# A nanobody against the damage-inducible protein DinB

A lysine projected from a loop near the C-terminus of the target, the damage-inducible protein DinB from Spirochaetota, presenting a positive charge beside a largely helical site. A nanobody was modelled against this surface. All structures and effects on binding were computed, not measured, and may be mistaken.

Target sequence, possibly a single domain: MKDCLIAMAKYNRQANEAMCVILKSADKEKIGKDCGTFYHSALGALGHIAAAEAIWLKRFASFGAYAPLEKSKTLGMEMDAIKARIAVDLSEAASLLDELDVVLLEYVEALSDAELSKTVQYKNTRGDVFEKAYWQTILHALTHGIHHRGEVSAMLDIQGIKNDFSGFTSYTY

Starting nanobody: QVQLQESGGGLVQAGGSLRLSCAVSGITVSDYFMYWYRQAPGKQRELVAIIDDDGEASYADSAKGRFTISRDNTKNTVYLQMDNLKPEDTAVYYCNAKRERGGYWGQGTQVTVSS

The two are predicted to dock like this:
């Protein structure tokens, strides 16, 4: 279980890295164009990926004491400040996402299989309580990234920007 | 059998230049996204540059303005021209070919930049 989650966290960082390099080289008008999706544009989807990952990492910090989460200056920022940094420009959003991806990878590497089988509780922003297996919460954060990178890829395709960052077997683990 | 063979690494002084080559057999480089990655000791492998199947280049921030990715379709070879080299550029450099359902990796070539 842990080895699979580690591979997925490594993929998460490598895929985000390739995606951001492509976005930074692309026509700014095209990556900001509203394609009719929920987050509107490729840039909108990138911002959501970063914000959602920060939210999940803060939730994980409530599950126990983990050095990678405690030492992160980025996770020490309030969510409003994180969102403000995302909104500055593409370069800041990409830098923040990579900082979060490193923290997520180091955090997953620090987990044990015994911890991952335990039940954890967290609340959403409405105060609803959820009870899930620990590994399910990690997998949710990682599959959320996969889902929205797929949206970015499709929007880039529509805009005529070639991309090939989604292939899991194209990276090293 | 697909092979990616990097060459052109070596020892160079800071401020110098090197040109890396990735000779490819078994696939056609213009059908793939071609990548250069690097890995310094004790660090994670990082992306340096991409050249897409139309020949459009994209660069990581660490490479912009100093490195140039290119290809020669007649030689089925991808290049990385590295100028104004810094000690921080010391790493093993890897060539990688990506297409939708997988990819191929070279064995790497060592670049060492002395101060």

Both chains were numbered sequentially, without an antibody numbering scheme. The lysine, Lys162, formed salt bridges with the nanobody's Asp53 and Asp54 in CDR2. CDR1 lay against target residues 162–164, CDR3 reached Ser170 and Tyr171, and the framework met the helix running through Arg13 and Lys24. Each candidate was made from, and compared with, the best design so far, called the template. Below, residues 13–25 and 162–173 are the target's, and other positions are the nanobody's unless stated otherwise.

Candidate 1. With T28I+F33W+A57P+G102L, the complex was predicted to form less readily. Trp33 in CDR1 kept the phenylalanine's packing on Lys162, Asn163 and Asp164 and also reached Ile22. However, Leu102 in CDR3 lost the glycine's backbone hydrogen bond to Ser170, Ile50 left Ile22, and Asp53 and Asp54 stopped packing on Lys162. Positions 28 and 57 made no lasting contact. No single mutation could be blamed.

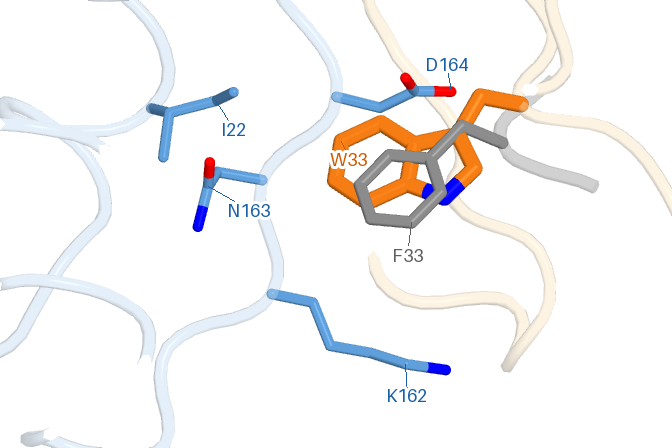
F33W is shown with the target's Ile22, Lys162, Asn163 and Asp164, with the old side chain gray, the new one orange and target residues blue. Each close-up shows one of several predicted models, with close polar atoms joined by dashes; the description keeps to bonds found in a majority of the models.

Candidate 2. Next came V29F+F33W+E100G+R101D, and predicted affinity improved. Trp33 covered residues 162–164, while Phe29 made no steady contact. In CDR3, the backbone hydrogen bond at position 100 moved from Asp164 to Ser170, and Asp101 gained one to Thr169, which arginine had only grazed. Glycine's flexibility may have let the loop settle. Asp52 gained a salt bridge to Lys162 as Asp53 and Asp54 lost their packing there, and Gln44 exchanged its bond to Arg13 for packing on the target's Leu105. This became the template.

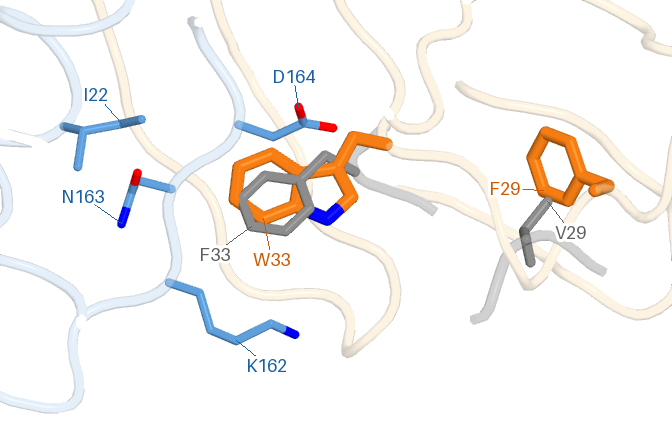
F33W and V29F are shown with the target's Ile22, Lys162, Asn163 and Asp164.

Candidate 3. The affinity of D52E+G103Y was estimated to be far below the template's. No reliable complex emerged, so new contacts could not be read. The mutations lengthened a salt-bridge partner of Lys162 and put a large ring where CDR3's Gly103 had skimmed Thr169 and Ser170; either might have disturbed the fit.

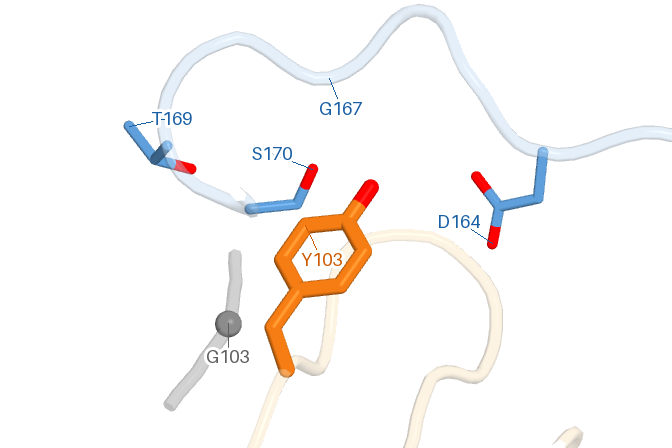
G103Y is shown with the target's Asp164, Gly167, Thr169 and Ser170.

Candidate 4. Upon Y35R+G103L, the modelled complex formed less readily. Arg35 in CDR1 preserved the tyrosine's hydrogen bond to the Asp164 backbone, and Leu103 packed on Ser170 and Tyr171. New bonds appeared to Lys24, Ser25 and Thr172, but Ser58 lost its bond to Ser25, and Gln44 and Arg45 lost packing on the target's Leu105 and Tyr173. The added bulk may have shifted the whole nanobody.

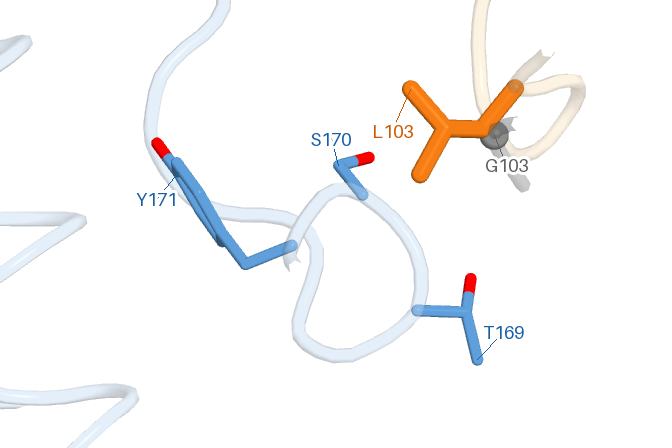
G103L is shown with the target's Thr169, Ser170 and Tyr171.

Candidate 5. D101S+G103V followed, and predicted affinity worsened. Val103 packed on Ser170 and Trp105 on Thr172, but Ser101 lost the backbone bond to Thr169, and Tyr35 its bond to Asp164. The same Gln44 and Arg45 packing vanished as in candidate 4, suggesting that filling position 103 had distant costs.

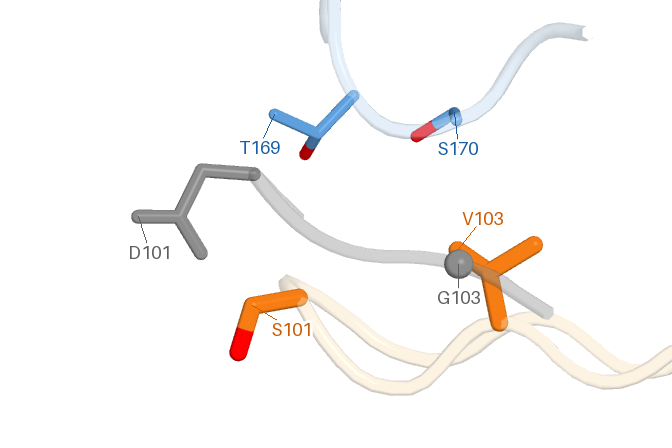
G103V and D101S are shown with the target's Thr169 and Ser170.

Candidate 6. S58D+G102S had a lower estimated affinity than the template. Asp58 in CDR2 kept the hydrogen bond to Ser25 and added packing. In CDR3, however, both Ser102 and Gly100 lost their backbone bonds to Ser170, and Gln44 and Arg45 again lost their earlier packing. New contacts with Thr172 apparently did not compensate.

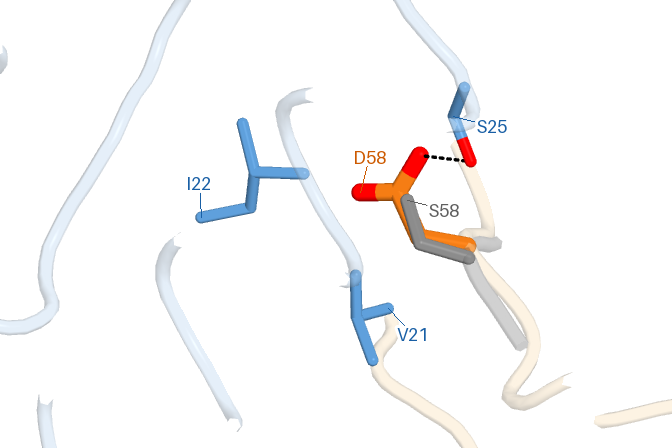
S58D is shown with the target's Val21, Ile22 and Ser25.

Candidate 7. With D52L+D54T, complex formation was predicted to be less favorable. Leu52 packed on Lys162 and Thr54 brushed it, but neither could pair with its charge. Asp53 also lost its salt bridge, and Tyr35 its bond to Asp164. Despite new packing on Gln14 and Ala18, leaving the lysine without these acidic partners was a plausible cost.

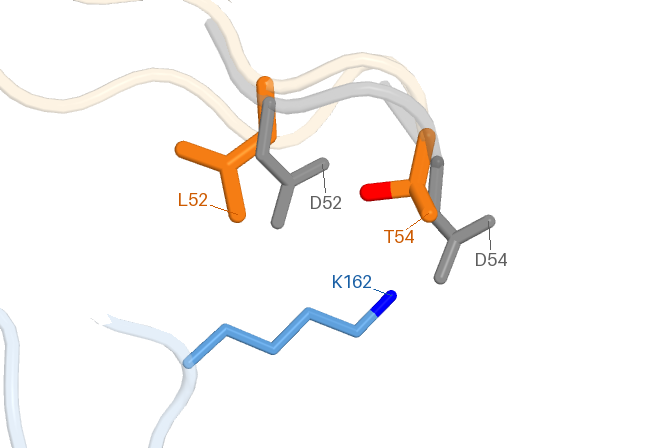
D52L and D54T are shown with the target's Lys162.

Candidate 8. D54A+D101S came next, and predicted affinity was about maintained. Ala54 gave up a salt bridge to Lys162, but Asp52 and Asp53 remained, so one acid seemed dispensable. Ser101 kept the backbone bond to Thr169, which therefore did not require aspartate and pointed toward G103V as the problem in candidate 5. The template was retained.

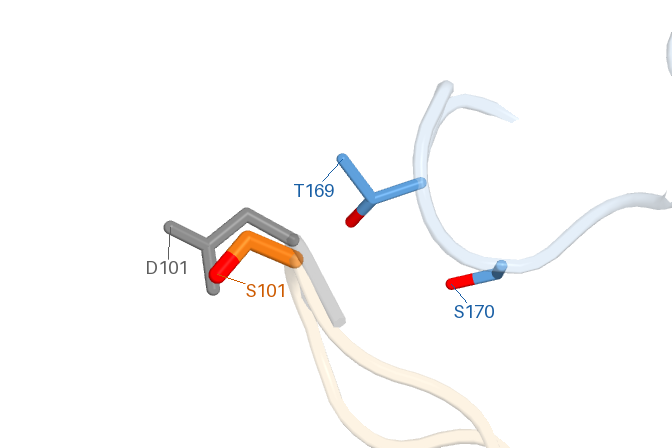
D101S is shown with the target's Thr169 and Ser170.

Candidate 9. The affinity of Y35L+D52E was estimated to be lower than the template's. Glu52 preserved the salt bridge to Lys162, whereas Leu35, lacking a hydroxyl, lost the bond to the Asp164 backbone. Lys98 took up that backbone but left Tyr171. Losing the tyrosine seemed the likelier cause.

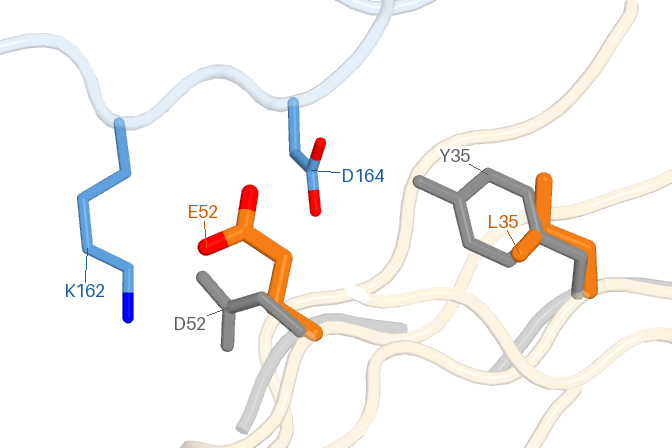
D52E and Y35L are shown with the target's Lys162 and Asp164.

Candidate 10. Upon K98E+G102S, the complex was predicted to form far less readily, and no dependable pose was found. Lys98 in CDR3 had packed on Ser170 and Tyr171, and Gly102 had bonded to Ser170. Since G102S had accompanied a smaller decline in candidate 6, suspicion fell on the charge reversal, possibly through repulsion from Asp164.

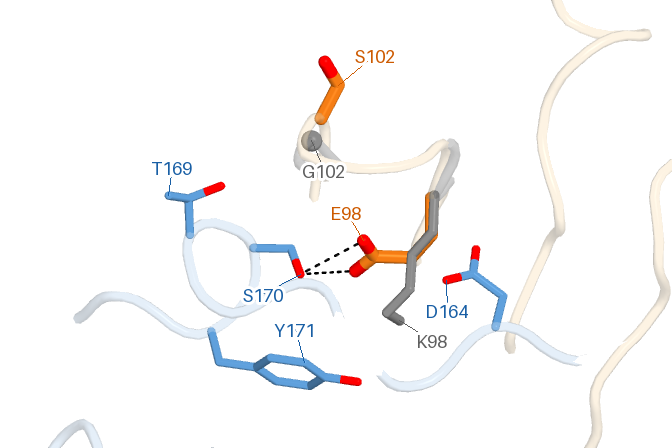
K98E and G102S are shown with the target's Asp164, Thr169, Ser170 and Tyr171.

Candidate 11. CDR2 then received S58T+Y59E, and predicted affinity worsened sharply. Thr58 packed on Val21 and Ser25 but lost the serine's hydrogen bond to Ser25. Glu59 lost the tyrosine's slight contact with both. These modest changes did not fully explain so large a decline.

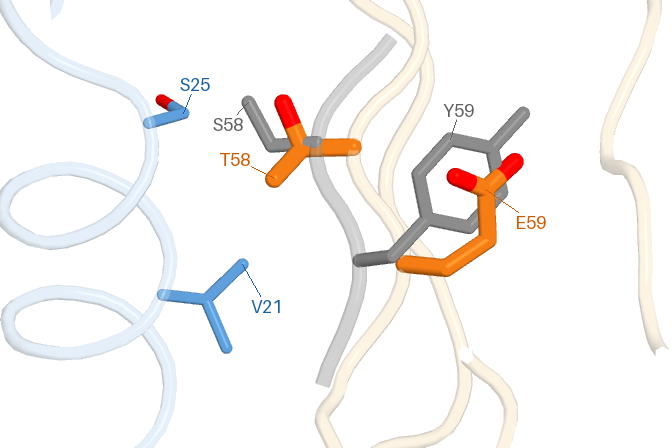
S58T and Y59E are shown with the target's Val21 and Ser25.

Candidate 12. E56K+G102D had a higher estimated affinity than the template. Lys56 in CDR2 just reached Ser25, where glutamate had made no steady contact. Asp102 lost the backbone bond to Ser170, and Asp52 its salt bridge. Framework Gln44, however, now packed on Arg13 and hydrogen-bonded to it and to the backbone of the target's Val102, so the benefit may have been indirect. Both mutations were carried forward.

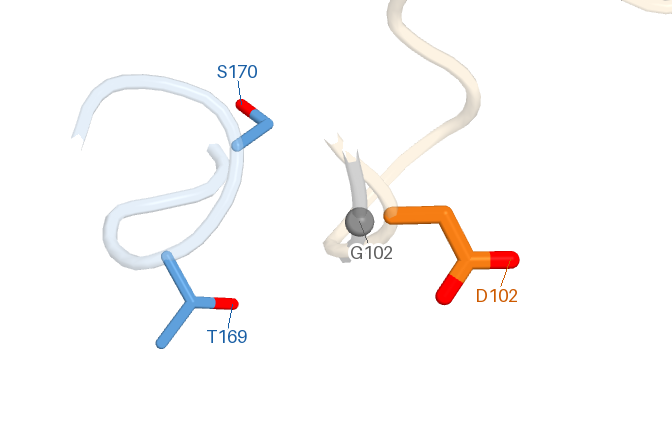
G102D is shown with the target's Thr169 and Ser170.

Candidate 13. With W33H+K56L+R99F+G103K, the complex was predicted to form far less readily, and the nanobody could not be placed with confidence. Trp33 had packed on Ile22 and residues 162–164, while the other three positions had touched the target only lightly. A smaller ring at 33 and a long side chain at 103 were plausible, unseparated causes.

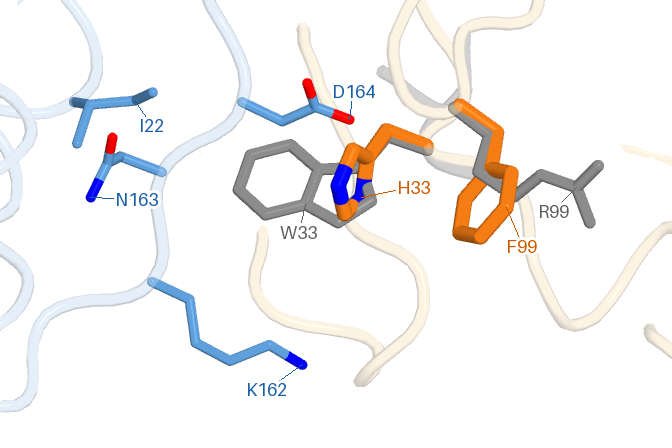
W33H and R99F are shown laid onto the template's pose, with the target's Ile22, Lys162, Asn163 and Asp164.

Candidate 14. T28I+A57P followed, and predicted affinity was essentially maintained. Neither position, in CDR1 or CDR2, held a contact before or after, suggesting that this pair had not driven the decline in candidate 1. The template was retained.

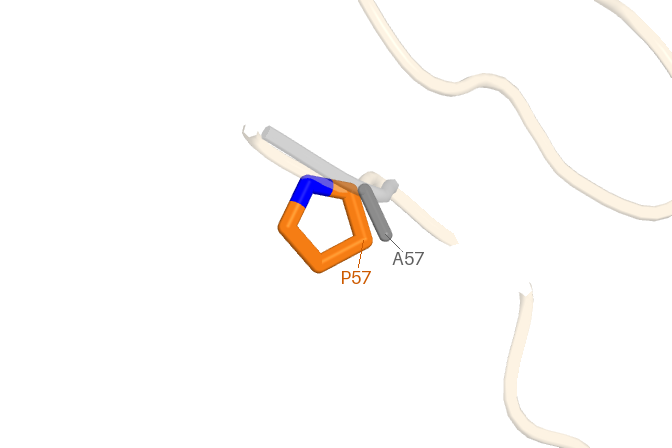
A57P is shown, with no target residue near enough to be drawn.

Candidate 15. The affinity of G100N+D102I was estimated to be higher than the template's. Gly100 had by then bonded through its backbone to both Asp164 and Ser170, and Asn100 kept only the first. Ile102, like the aspartate, merely grazed Ser170. The contacts did not explain the gain. This became the template.

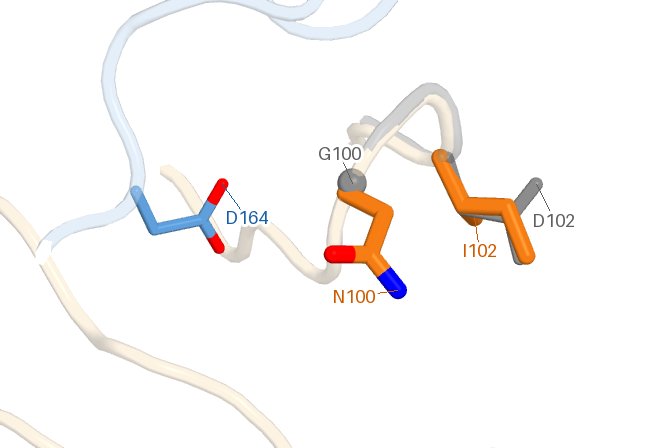
G100N and D102I are shown with the target's Asp164.

Candidate 16. Upon Y59S+N100L, the modelled complex formed less readily. Ser59 grazed Val21 as the tyrosine had, and Leu100 kept the backbone bond to Asp164, leaving no explanation in the contacts. As in candidate 11, Tyr59 had been removed, hinting at a structural role.

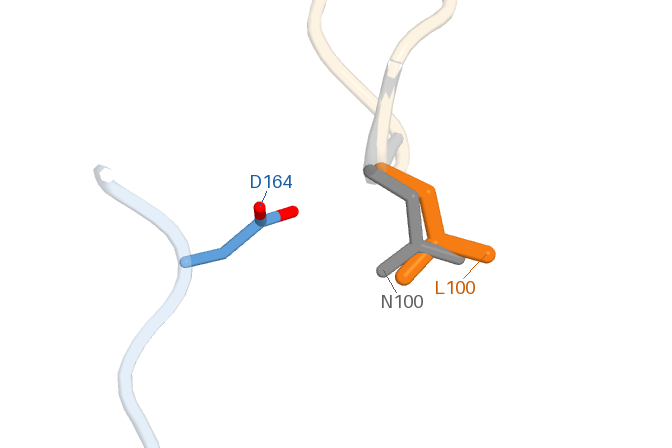
N100L is shown with the target's Asp164.

Candidate 15 was the best design overall, carrying V29F+F33W+E56K+E100N+R101D+G102I relative to the start. Its predicted binding was far better than the starting nanobody's, with moderate confidence in the interface.

Final nanobody: QVQLQESGGGLVQAGGSLRLSCAVSGITFSDYWMYWYRQAPGKQRELVAIIDDDGKASYADSAKGRFTISRDNTKNTVYLQMDNLKPEDTAVYYCNAKRNDIGYWGQGTQVTVSS

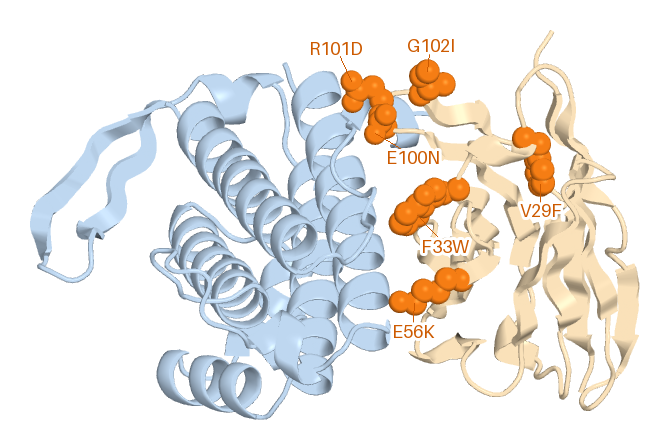
The whole final complex is shown with the target pale blue, the nanobody pale orange and side chains that differ from the start as orange spheres.

Against the target's loop, the predictions favored a large aromatic at nanobody position 33 to cover residues 162–164, Tyr35 bonded to the Asp164 backbone, and acids at 53 and 54 for Lys162, though one acid could be spared. In CDR3, they favored Lys98 against Ser170 and Tyr171, with backbone bonds from positions 100 and 101 to Asp164, Thr169 and Ser170. Position 102 did not need glycine. Along the helix, the favored design used polar Gln44 and acidic Glu46 at Arg13, hydrophobic Leu47 and Ile50 on Ala18 and Val21, small, polar Ser58 at Ser25, and acidic Asp61 at Lys24, while Trp105 lay against residues 171–173. Several of these residues were never varied, so their roles rested on modelled contacts alone.

Although mutations were never tested singly, the predictions argued against enlarging Gly103, reversing the charge of Lys98, removing several acids around Lys162, or replacing Tyr35, Ser58 or Tyr59.